# A two-helix minibinder against integration host factor subunit beta

The starting design is a 76-residue minibinder of two helices, both lying against its target, integration host factor subunit beta from a Verrucomicrobiales bacterium. All structures here are predicted, and the effect of each substitution is inferred from those predictions rather than measured.

Target: MFPIEEHHTLTKKGIAQYVSQQEGTERPVSQHDLQVIVHHTLDCISDALAEGRKVELRNFGVFDVVTRKARVGRNPKKPTVTVQIPPKKTVRFRPGKELKSAVSHLGLAE

Starting design: SSISDEELRAFLDFANGLLLFQVGEQIRAEVKARLAAGDPDAEKELREVERFMERNLREAIEALYRIIDFRRARNQ

The two are predicted to dock like this:
Amino acid sequence: MFPIEEHHTLTKKGIAQYVSQQEGTERPVSQHDLQVIVHHTLDCISDALAEGRKVELRNFGVFDVVTRKARVGRNPKKPTVTVQIPPKKTVRFRPGKELKSAVSHLGLAE
Amino acid sequence: SSISDEELRAFLDFANGLLLFQVGEQIRAEVKARLAAGDPDAEKELREVERFMERNLREAIEALYRIIDFRRARNQ
Repeated sequence: MFPIEEHHTLTKKGIAQYVSQQEGTERPVSQHDLQVIVHHTLDCISDALAEGRKVELRNFGVFDVVTRKARVGRNPKKPTVTVQIPPKKTVRFRPGKELKSAVSHLGLAE
Repeated sequence: SSISDEELRAFLDFANGLLLFQVGEQIRAEVKARLAAGDPDAEKELREVERFMERNLREAIEALYRIIDFRRARNQ
């Protein structure tokens, strides 16, 4: 039986509860262990990005570090005035197939 | 720290499943509002989103067990 209730928010407690239903008591997961694992997961992602490495989350998407080219910007209040914007490194996110499919259910703006 | 490529992959798979599940919860709330407003497509979309959520939660839990196994093996 799918354990997700209508107003359920993903929480450490909800994950532990779901795991208990799937495994009974054979492989219990404490909330402490879950908290450590979530923290470590975030550390793996942030450390890789800080080193300029690509992070691929299979069906969610890919984060990578790219260089954005120099460009010319404008002040919206003074559109004839231009400003030089230098190149810089930035994080680019490319959504994966599953994420794109999920968001396709959002309504369009009128 | 010094973890194997296999353990790193398990952490990334866990993040993938959790993030997609969380996205699904937000979209489910939106689709339920559209269902209440009488949108004729919303019932089918609700079922699709709920299947998406179940799949991704299952994958996150499977990755979690792999992470736990790696941690237990390291402590031996």

Binder helix 1 lays a mostly nonpolar face across target Ile37, Cys44, Leu57, Phe60 and Leu99. Helix 2 runs back past target His105 and Glu98 to Ile37 and Arg27. Substitutions always refer to the binder, and each round modifies the current lead, initially the starting design.

## Beside the target's Leu57–Phe60 stretch

Q: Leu20 in helix 1 nestles among target Asn59, Phe60, Glu98 and Leu99. What does Leu20→Phe do?

A: Computed binding goes down, and the lead is unchanged. The complex cannot be placed reliably, so the new contacts are unknown, but a rigid ring may be too bulky here.

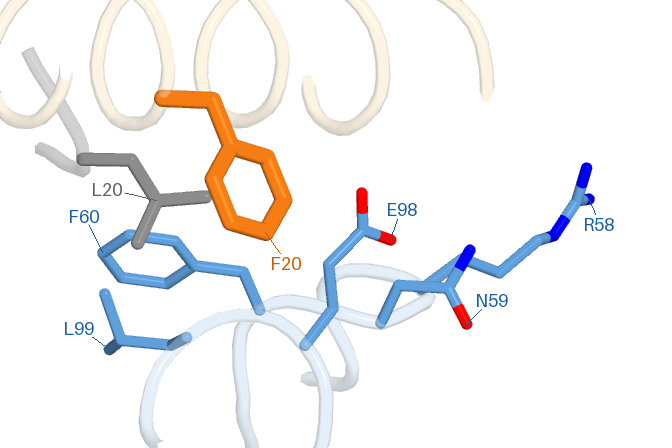
Leu20→Phe near target Asn59, Phe60, Glu98 and Leu99, with the old side chain gray, the new one orange and target residues blue. Dashes in these pictures mark polar contacts in a single prediction; the description keeps to bonds found in a majority of the models.

Q: Asn16 touches target Leu57 and hydrogen-bonds to the backbone of Asn59 and Phe60. How does Asn16→Ala fare?

A: It is predicted to bind better and becomes the current lead. Ala16 rests against target Leu57 and Arg58, while binder Ala15 loses contact with Leu57. A small, helix-favoring residue apparently offers more than the hydrogen bonds did.

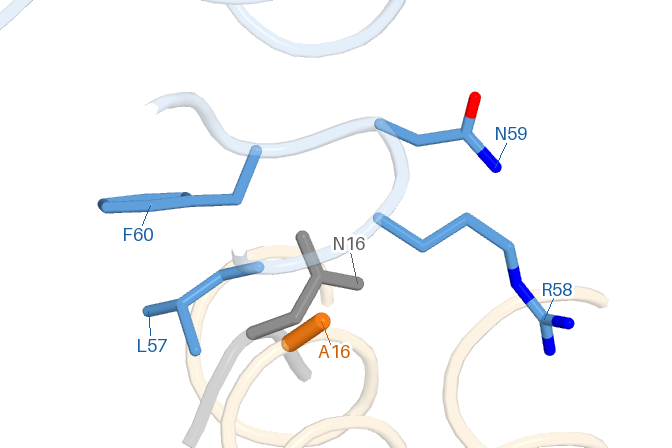
Asn16→Ala beside target Leu57, Arg58, Asn59 and Phe60.

Q: Asp13, a turn away, forms a salt bridge with target Arg58. What follows from Asp13→Ser?

A: Predicted affinity is lower, so Asp13 stays. Serine finds no lasting partner, and binder Ala16 also loses Arg58. The negative charge probably holds that arginine against the helix.

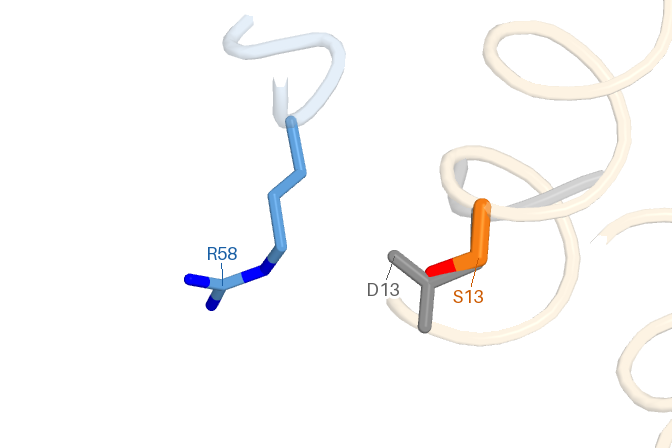
Asp13→Ser with target Arg58.

## Along helix 1 and around target His105

Q: Phe14 contacts target Ile37 and Val38, Gln26 has no regular partner, Glu30 touches target Leu106, and Glu48 in helix 2 touches target His105. What happens with Phe14→Tyr, Gln26→Thr, Glu30→Gln and Glu48→Lys together?

A: The design is predicted to bind far worse and is dropped. No dependable pose emerges, and this round cannot single out a cause.

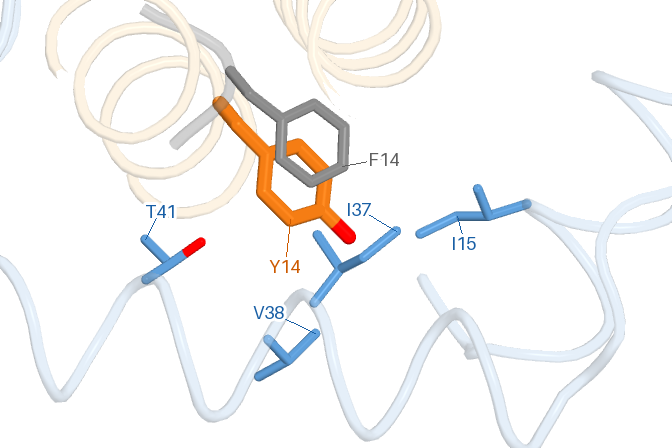
Phe14→Tyr near target Ile15, Ile37, Val38 and Thr41.

Q: Glu48 lies against target His105. Does reversing its charge with Glu48→Arg matter?

A: Computed binding is about the same, and Glu48 remains. Arginine hydrogen-bonds to target Ser101 and His105, but binder Arg34 and Val49 lose their hold on His105. These gains and losses may cancel.

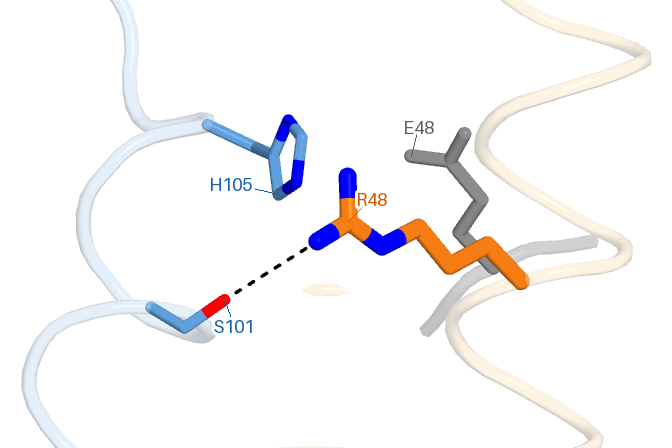
Glu48→Arg beside target Ser101 and His105.

Q: Ile3 grazes target Cys44, Ala16 meets target Leu57 and Arg58, Leu19 meets target Phe60, and the binder's own Leu57 touches target Gln22. What comes of Ile3→Leu, Ala16→Glu, Leu19→Ile and Leu57→Thr?

A: Predicted affinity is much lower, and the set is discarded. The binder's placement is uncertain. Glutamate could crowd the site that suited alanine, though any of the four might contribute.

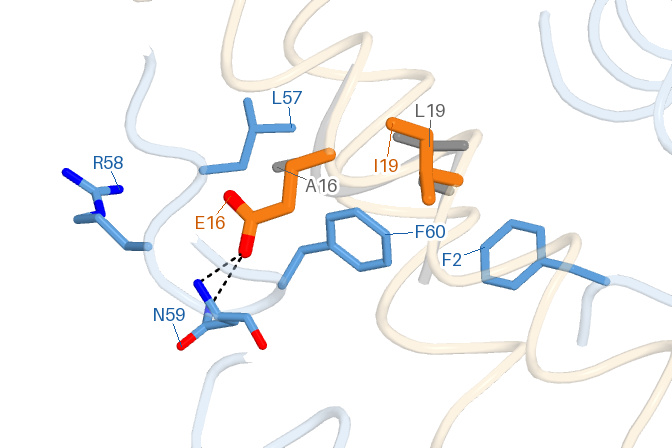
Ala16→Glu and Leu19→Ile near target Leu57, Arg58, Asn59 and Phe60.

Q: Ile27, late in helix 1, sits on target Ala102 and Leu106. What is the effect of Ile27→Val?

A: The substitution is expected to help and joins the lead. Valine keeps those contacts and adds target His105, while binder Phe14 picks up target Thr41. The shorter side chain may let the helix settle closer.

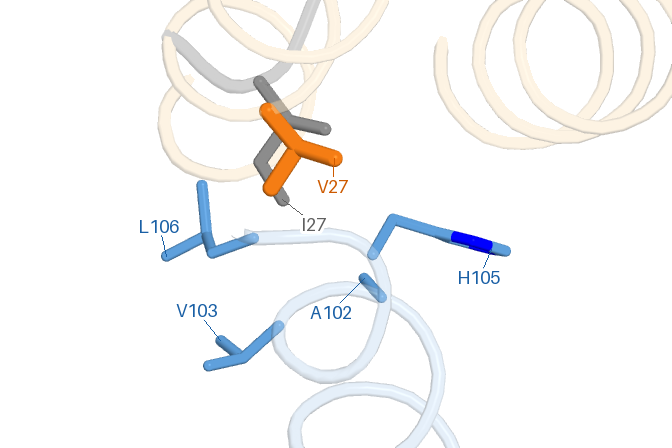
Ile27→Val among target Ala102, Val103, His105 and Leu106.

## The nonpolar faces of both helices

Q: Phe14 covers target Ile37, Val38 and Thr41, while Leu18, Arg28 and binder Leu57 touch target Ile15, Ile4 and Phe2, respectively. How do Phe14→Gln, Leu18→Phe, Arg28→Tyr and Leu57→Trp fare?

A: Computed binding falls sharply, so none is kept. There is no trustworthy pose to inspect. Losing one ring and adding three elsewhere plausibly spoils the fit.

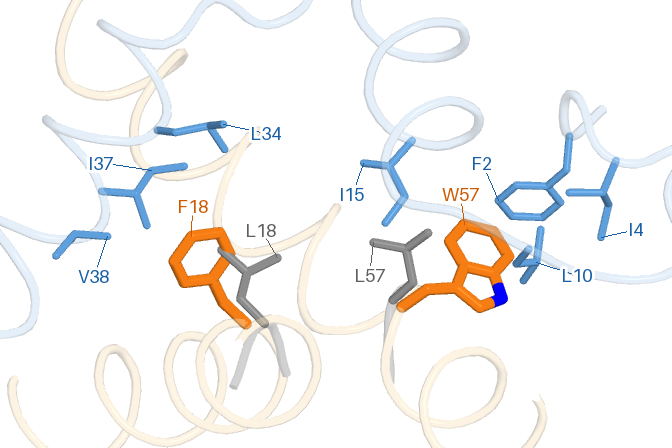
Leu57→Trp and Leu18→Phe, with target residues including Phe2, Ile4, Ile15 and Leu34.

Q: Leu18 touches target Ile15, Leu19 target Phe60, Tyr65 target Arg27, and Ile67 target Ile37. What about Leu18→Ile, Leu19→Phe, Tyr65→Lys and Ile67→Thr?

A: This combination is predicted to bind much worse, and the lead stands. Its position is unresolved. Helix 2 gives up nonpolar surface and puts lysine near a target arginine, but the effects cannot be separated.

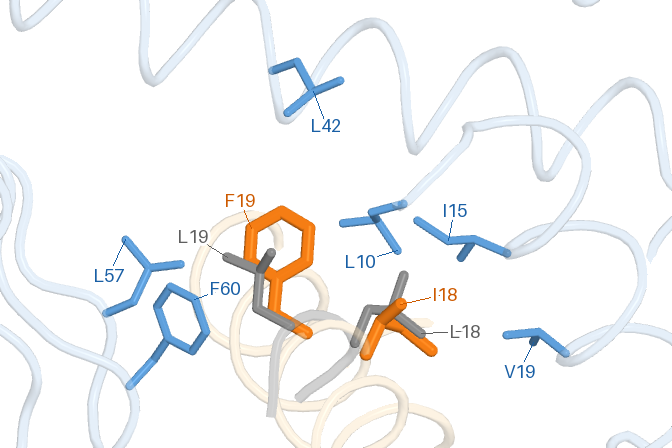
Leu19→Phe and Leu18→Ile near target Ile15, Val19, Leu57 and Phe60.

Q: Phe52 in helix 2 presses on target Glu98 and Ala102. What does Phe52→Met change?

A: Predicted affinity is higher, making this the current lead. Methionine only brushes those residues, but binder Leu20 gains target Glu98, Phe21 reaches target Leu10, and Glu48 hydrogen-bonds to target His105. A flexible side chain may give its neighbors room to fit.

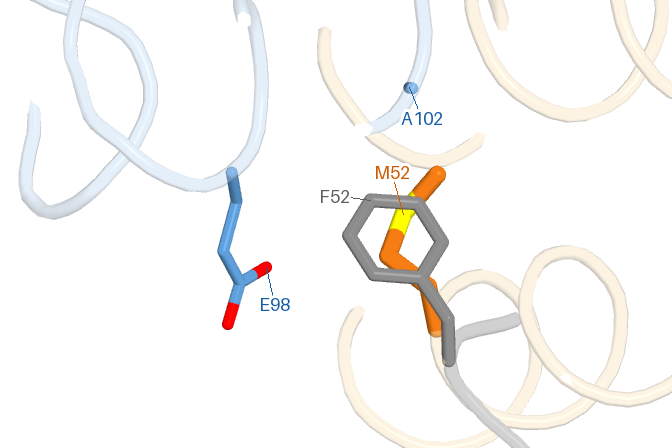
Phe52→Met beside target Glu98 and Ala102.

## Acidic residues of helix 1

Q: Glu30 leans on target Leu106. What happens when Glu30→Asp shortens it?

A: Computed binding barely moves, and the lead keeps glutamate. Aspartate retains Leu106 and hydrogen-bonds to the backbone of target Gly107, while binder Phe21 loses target Leu10. The new bond brings no evident net benefit.

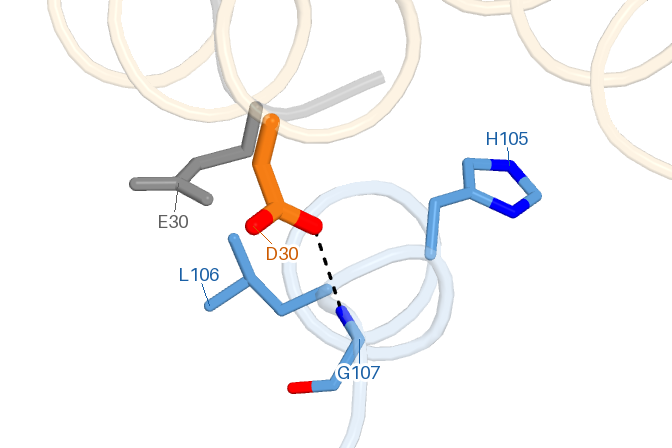
Glu30→Asp near target His105, Leu106 and Gly107.

Q: Glu25 skims the target from His7 to Leu10. How does Glu25→Asp compare?

A: Predicted affinity is essentially unchanged, so Glu25 stays. Aspartate grazes only target His7, and contacts elsewhere shift both ways. Such a loose contact probably contributes little.

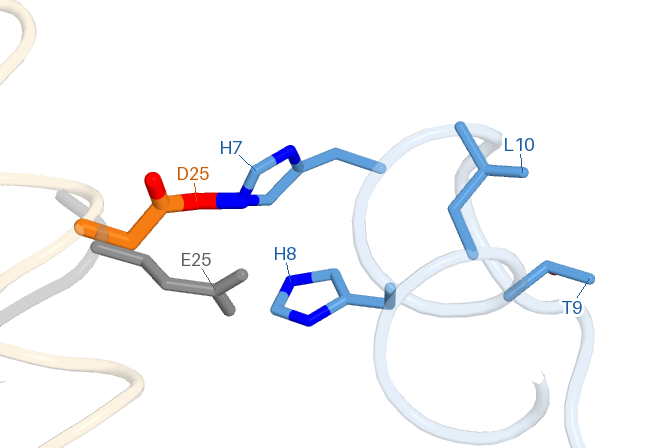
Glu25→Asp near target His7, His8, Thr9 and Leu10.

## Against target Phe60 and Ile37

Q: Leu19 rests on target Phe60. What does Leu19→Ile do by itself?

A: It is expected to hurt badly and is not kept. Isoleucine still meets Phe60, but binder Phe21, Glu45 and Met53 lose contacts with target Leu10, His105 and Phe2, respectively. Branching next to the backbone may shift the helix, which could also help explain the earlier set containing this substitution.

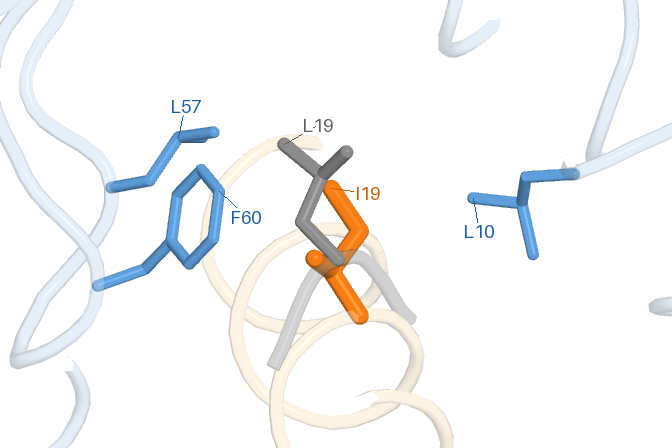
Leu19→Ile with target Leu10, Leu57 and Phe60.

Q: Phe14 lies on target Ile37, Val38 and Thr41. What is the result of Phe14→Tyr alone?

A: Computed binding drops steeply, and phenylalanine stays. Tyrosine keeps Ile37 and Val38 but loses Thr41, and binder Leu18 leaves target Ile15. The added hydroxyl probably fits poorly in this largely nonpolar site, and may account for the earlier drop involving Tyr14.

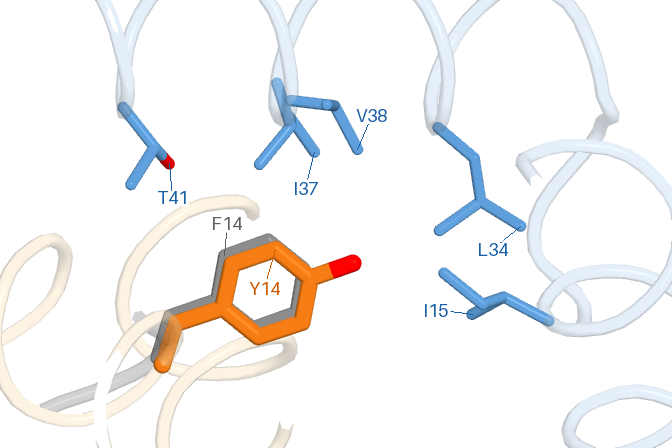
Phe14→Tyr among target Ile15, Leu34, Ile37, Val38 and Thr41.

Q: Ile67 meets target Ile37 from helix 2. How does Ile67→Lys fare?

A: The variant is predicted to bind far worse, leaving the lead as it is. Lysine makes no lasting target contact, and binder Arg71 also loses Ile37. A charged side chain seems a poor cover for this hydrophobic patch.

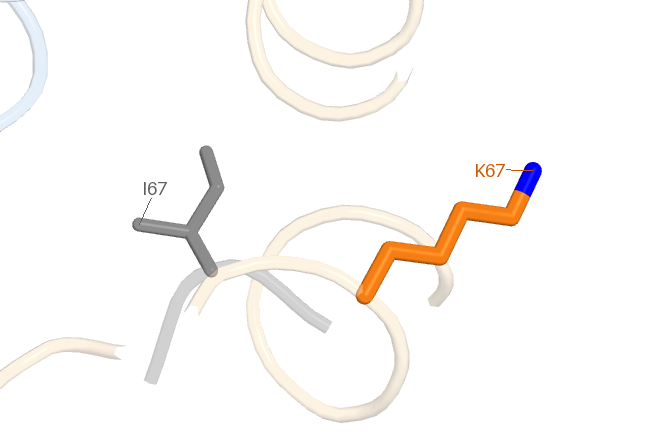
Ile67→Lys, with the old binder laid onto the new pose and no target residue close enough to draw.

## Across the length of helix 1

Q: Leu8 touches target Cys44, Phe11 spans target His40, Thr41 and Cys44, Gln22 touches target Leu10, and Glu30 target Leu106. What follows from Leu8→Tyr, Phe11→Tyr, Gln22→Leu and Glu30→Asp?

A: Computed binding goes up, and all four enter the lead. Both tyrosines keep their predecessors' contacts, Leu22 meets target Ile15, and Asp30 again bonds to the target's Gly107 backbone. Binder Phe21 moves from target Phe2 and Leu10 to Tyr18. Since Asp30 alone made no clear difference, the gain probably involves the other three, perhaps through better nonpolar packing.

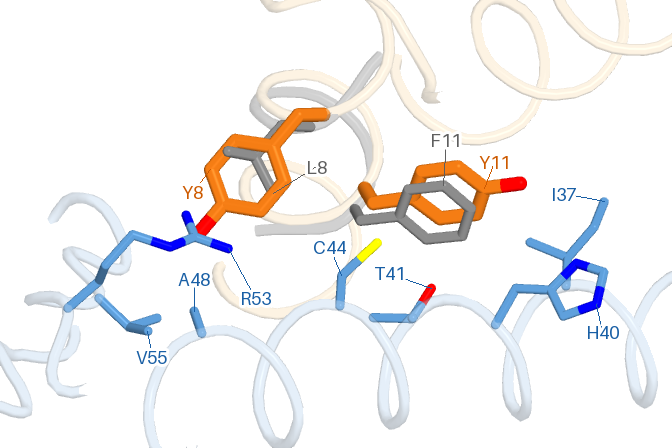
Phe11→Tyr and Leu8→Tyr near target His40, Thr41, Cys44 and Val55.

Q: Leu19 still contacts target Phe60. What does Leu19→Phe do alone?

A: Predicted affinity holds about level, and leucine is retained. The ring reaches target Ile45 and Leu57 as well as Phe60, without a clear gain. Given the isoleucine result, this site seems more sensitive to branching than to size.

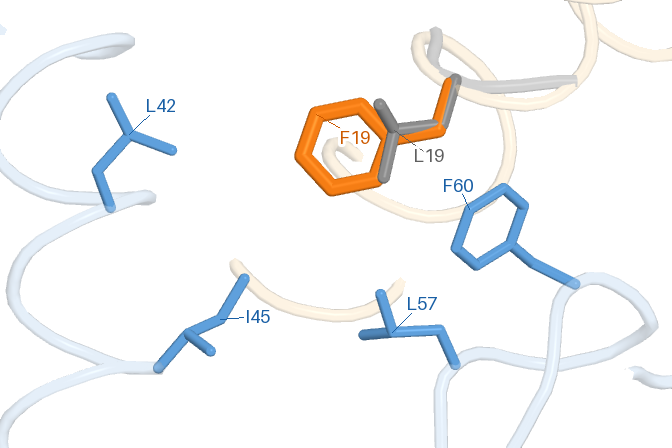
Leu19→Phe among target Leu42, Ile45, Leu57 and Phe60.

Q: Phe14 covers target Ile37, Val38 and Thr41, while Ala15, Phe21 and Leu22 touch target Leu57, Tyr18 and Ile15, respectively. What comes of Phe14→Glu, Ala15→Val, Phe21→Met and Leu22→Val?

A: The design is predicted to bind worse and is set aside. Glu14 hydrogen-bonds to target Thr41 but abandons Ile37 and Val38. Val15 adds target Thr41, Met21 keeps target Tyr18, and Val22 switches to target Leu10. Losing the ring at 14 is a plausible cause, though not isolated here.

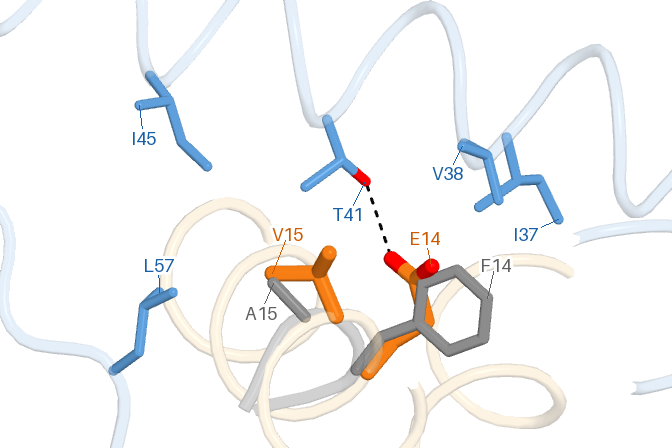
Phe14→Glu and Ala15→Val near target Ile37, Val38, Thr41 and Leu57.

Q: Ile3 grazes target Cys44, Glu25 now hydrogen-bonds to target Tyr18, Val49 touches target His105, and Ile61 skims target Gln22 and Thr25. How do Ile3→Val, Glu25→Val, Val49→Ile and Ile61→Arg fare?

A: Computed binding stays much the same, and the lead is unchanged. Val25 touches target Tyr18 without the hydrogen bond, Ile49 adds target Ala102, and Val3 and Arg61 make little contact. These positions appear tolerant, unless opposing effects cancel.

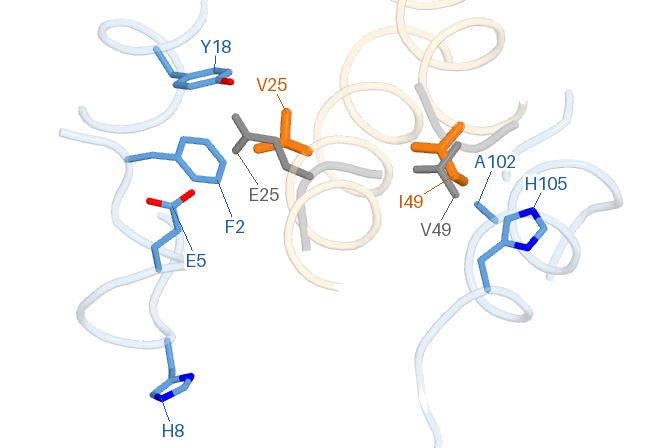
Glu25→Val and Val49→Ile, with target residues including Tyr18, Ala102 and His105.

## The whole interface

The best design carries Leu8→Tyr, Phe11→Tyr, Asn16→Ala, Gln22→Leu, Ile27→Val, Glu30→Asp and Phe52→Met. It is predicted to bind far better than the start, with a confidently modelled interface.

Final design: SSISDEEYRAYLDFAAGLLLFLVGEQVRADVKARLAAGDPDAEKELREVERMMERNLREAIEALYRIIDFRRARNQ

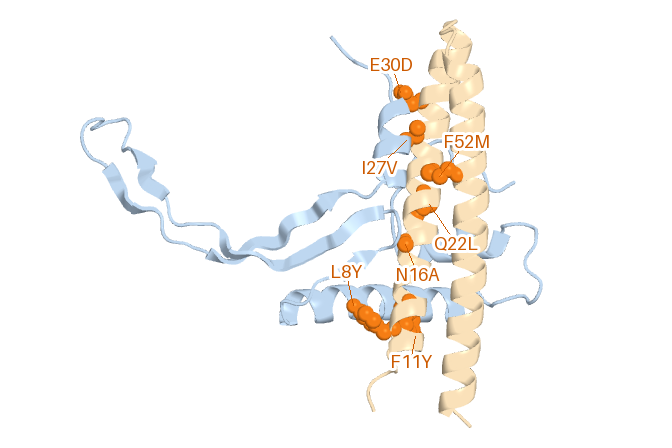
The final complex, with the target pale blue, the binder pale orange and side chains that differ from the start as orange spheres.

The predictions favor a closely fitted nonpolar core: phenylalanine at binder position 14 and isoleucine at 67 against target Ile37, with leucine at 19 and 20 against target Phe60. Phenylalanine is also tolerated at 19. They prefer alanine at 16 and an acidic residue at 13 beside target Arg58, and trimmer side chains, Val27 and Met52, facing target Ala102. Tyr8, Tyr11 and Leu22 are supported only as a group, while positions 25, 30 and 48 accept some variation.

The computed results argue against tyrosine at 14, isoleucine at 19, phenylalanine at 20, lysine at 67 and loss of the charge at 13. On this target, they reward side-chain shape more consistently than added hydrogen bonds.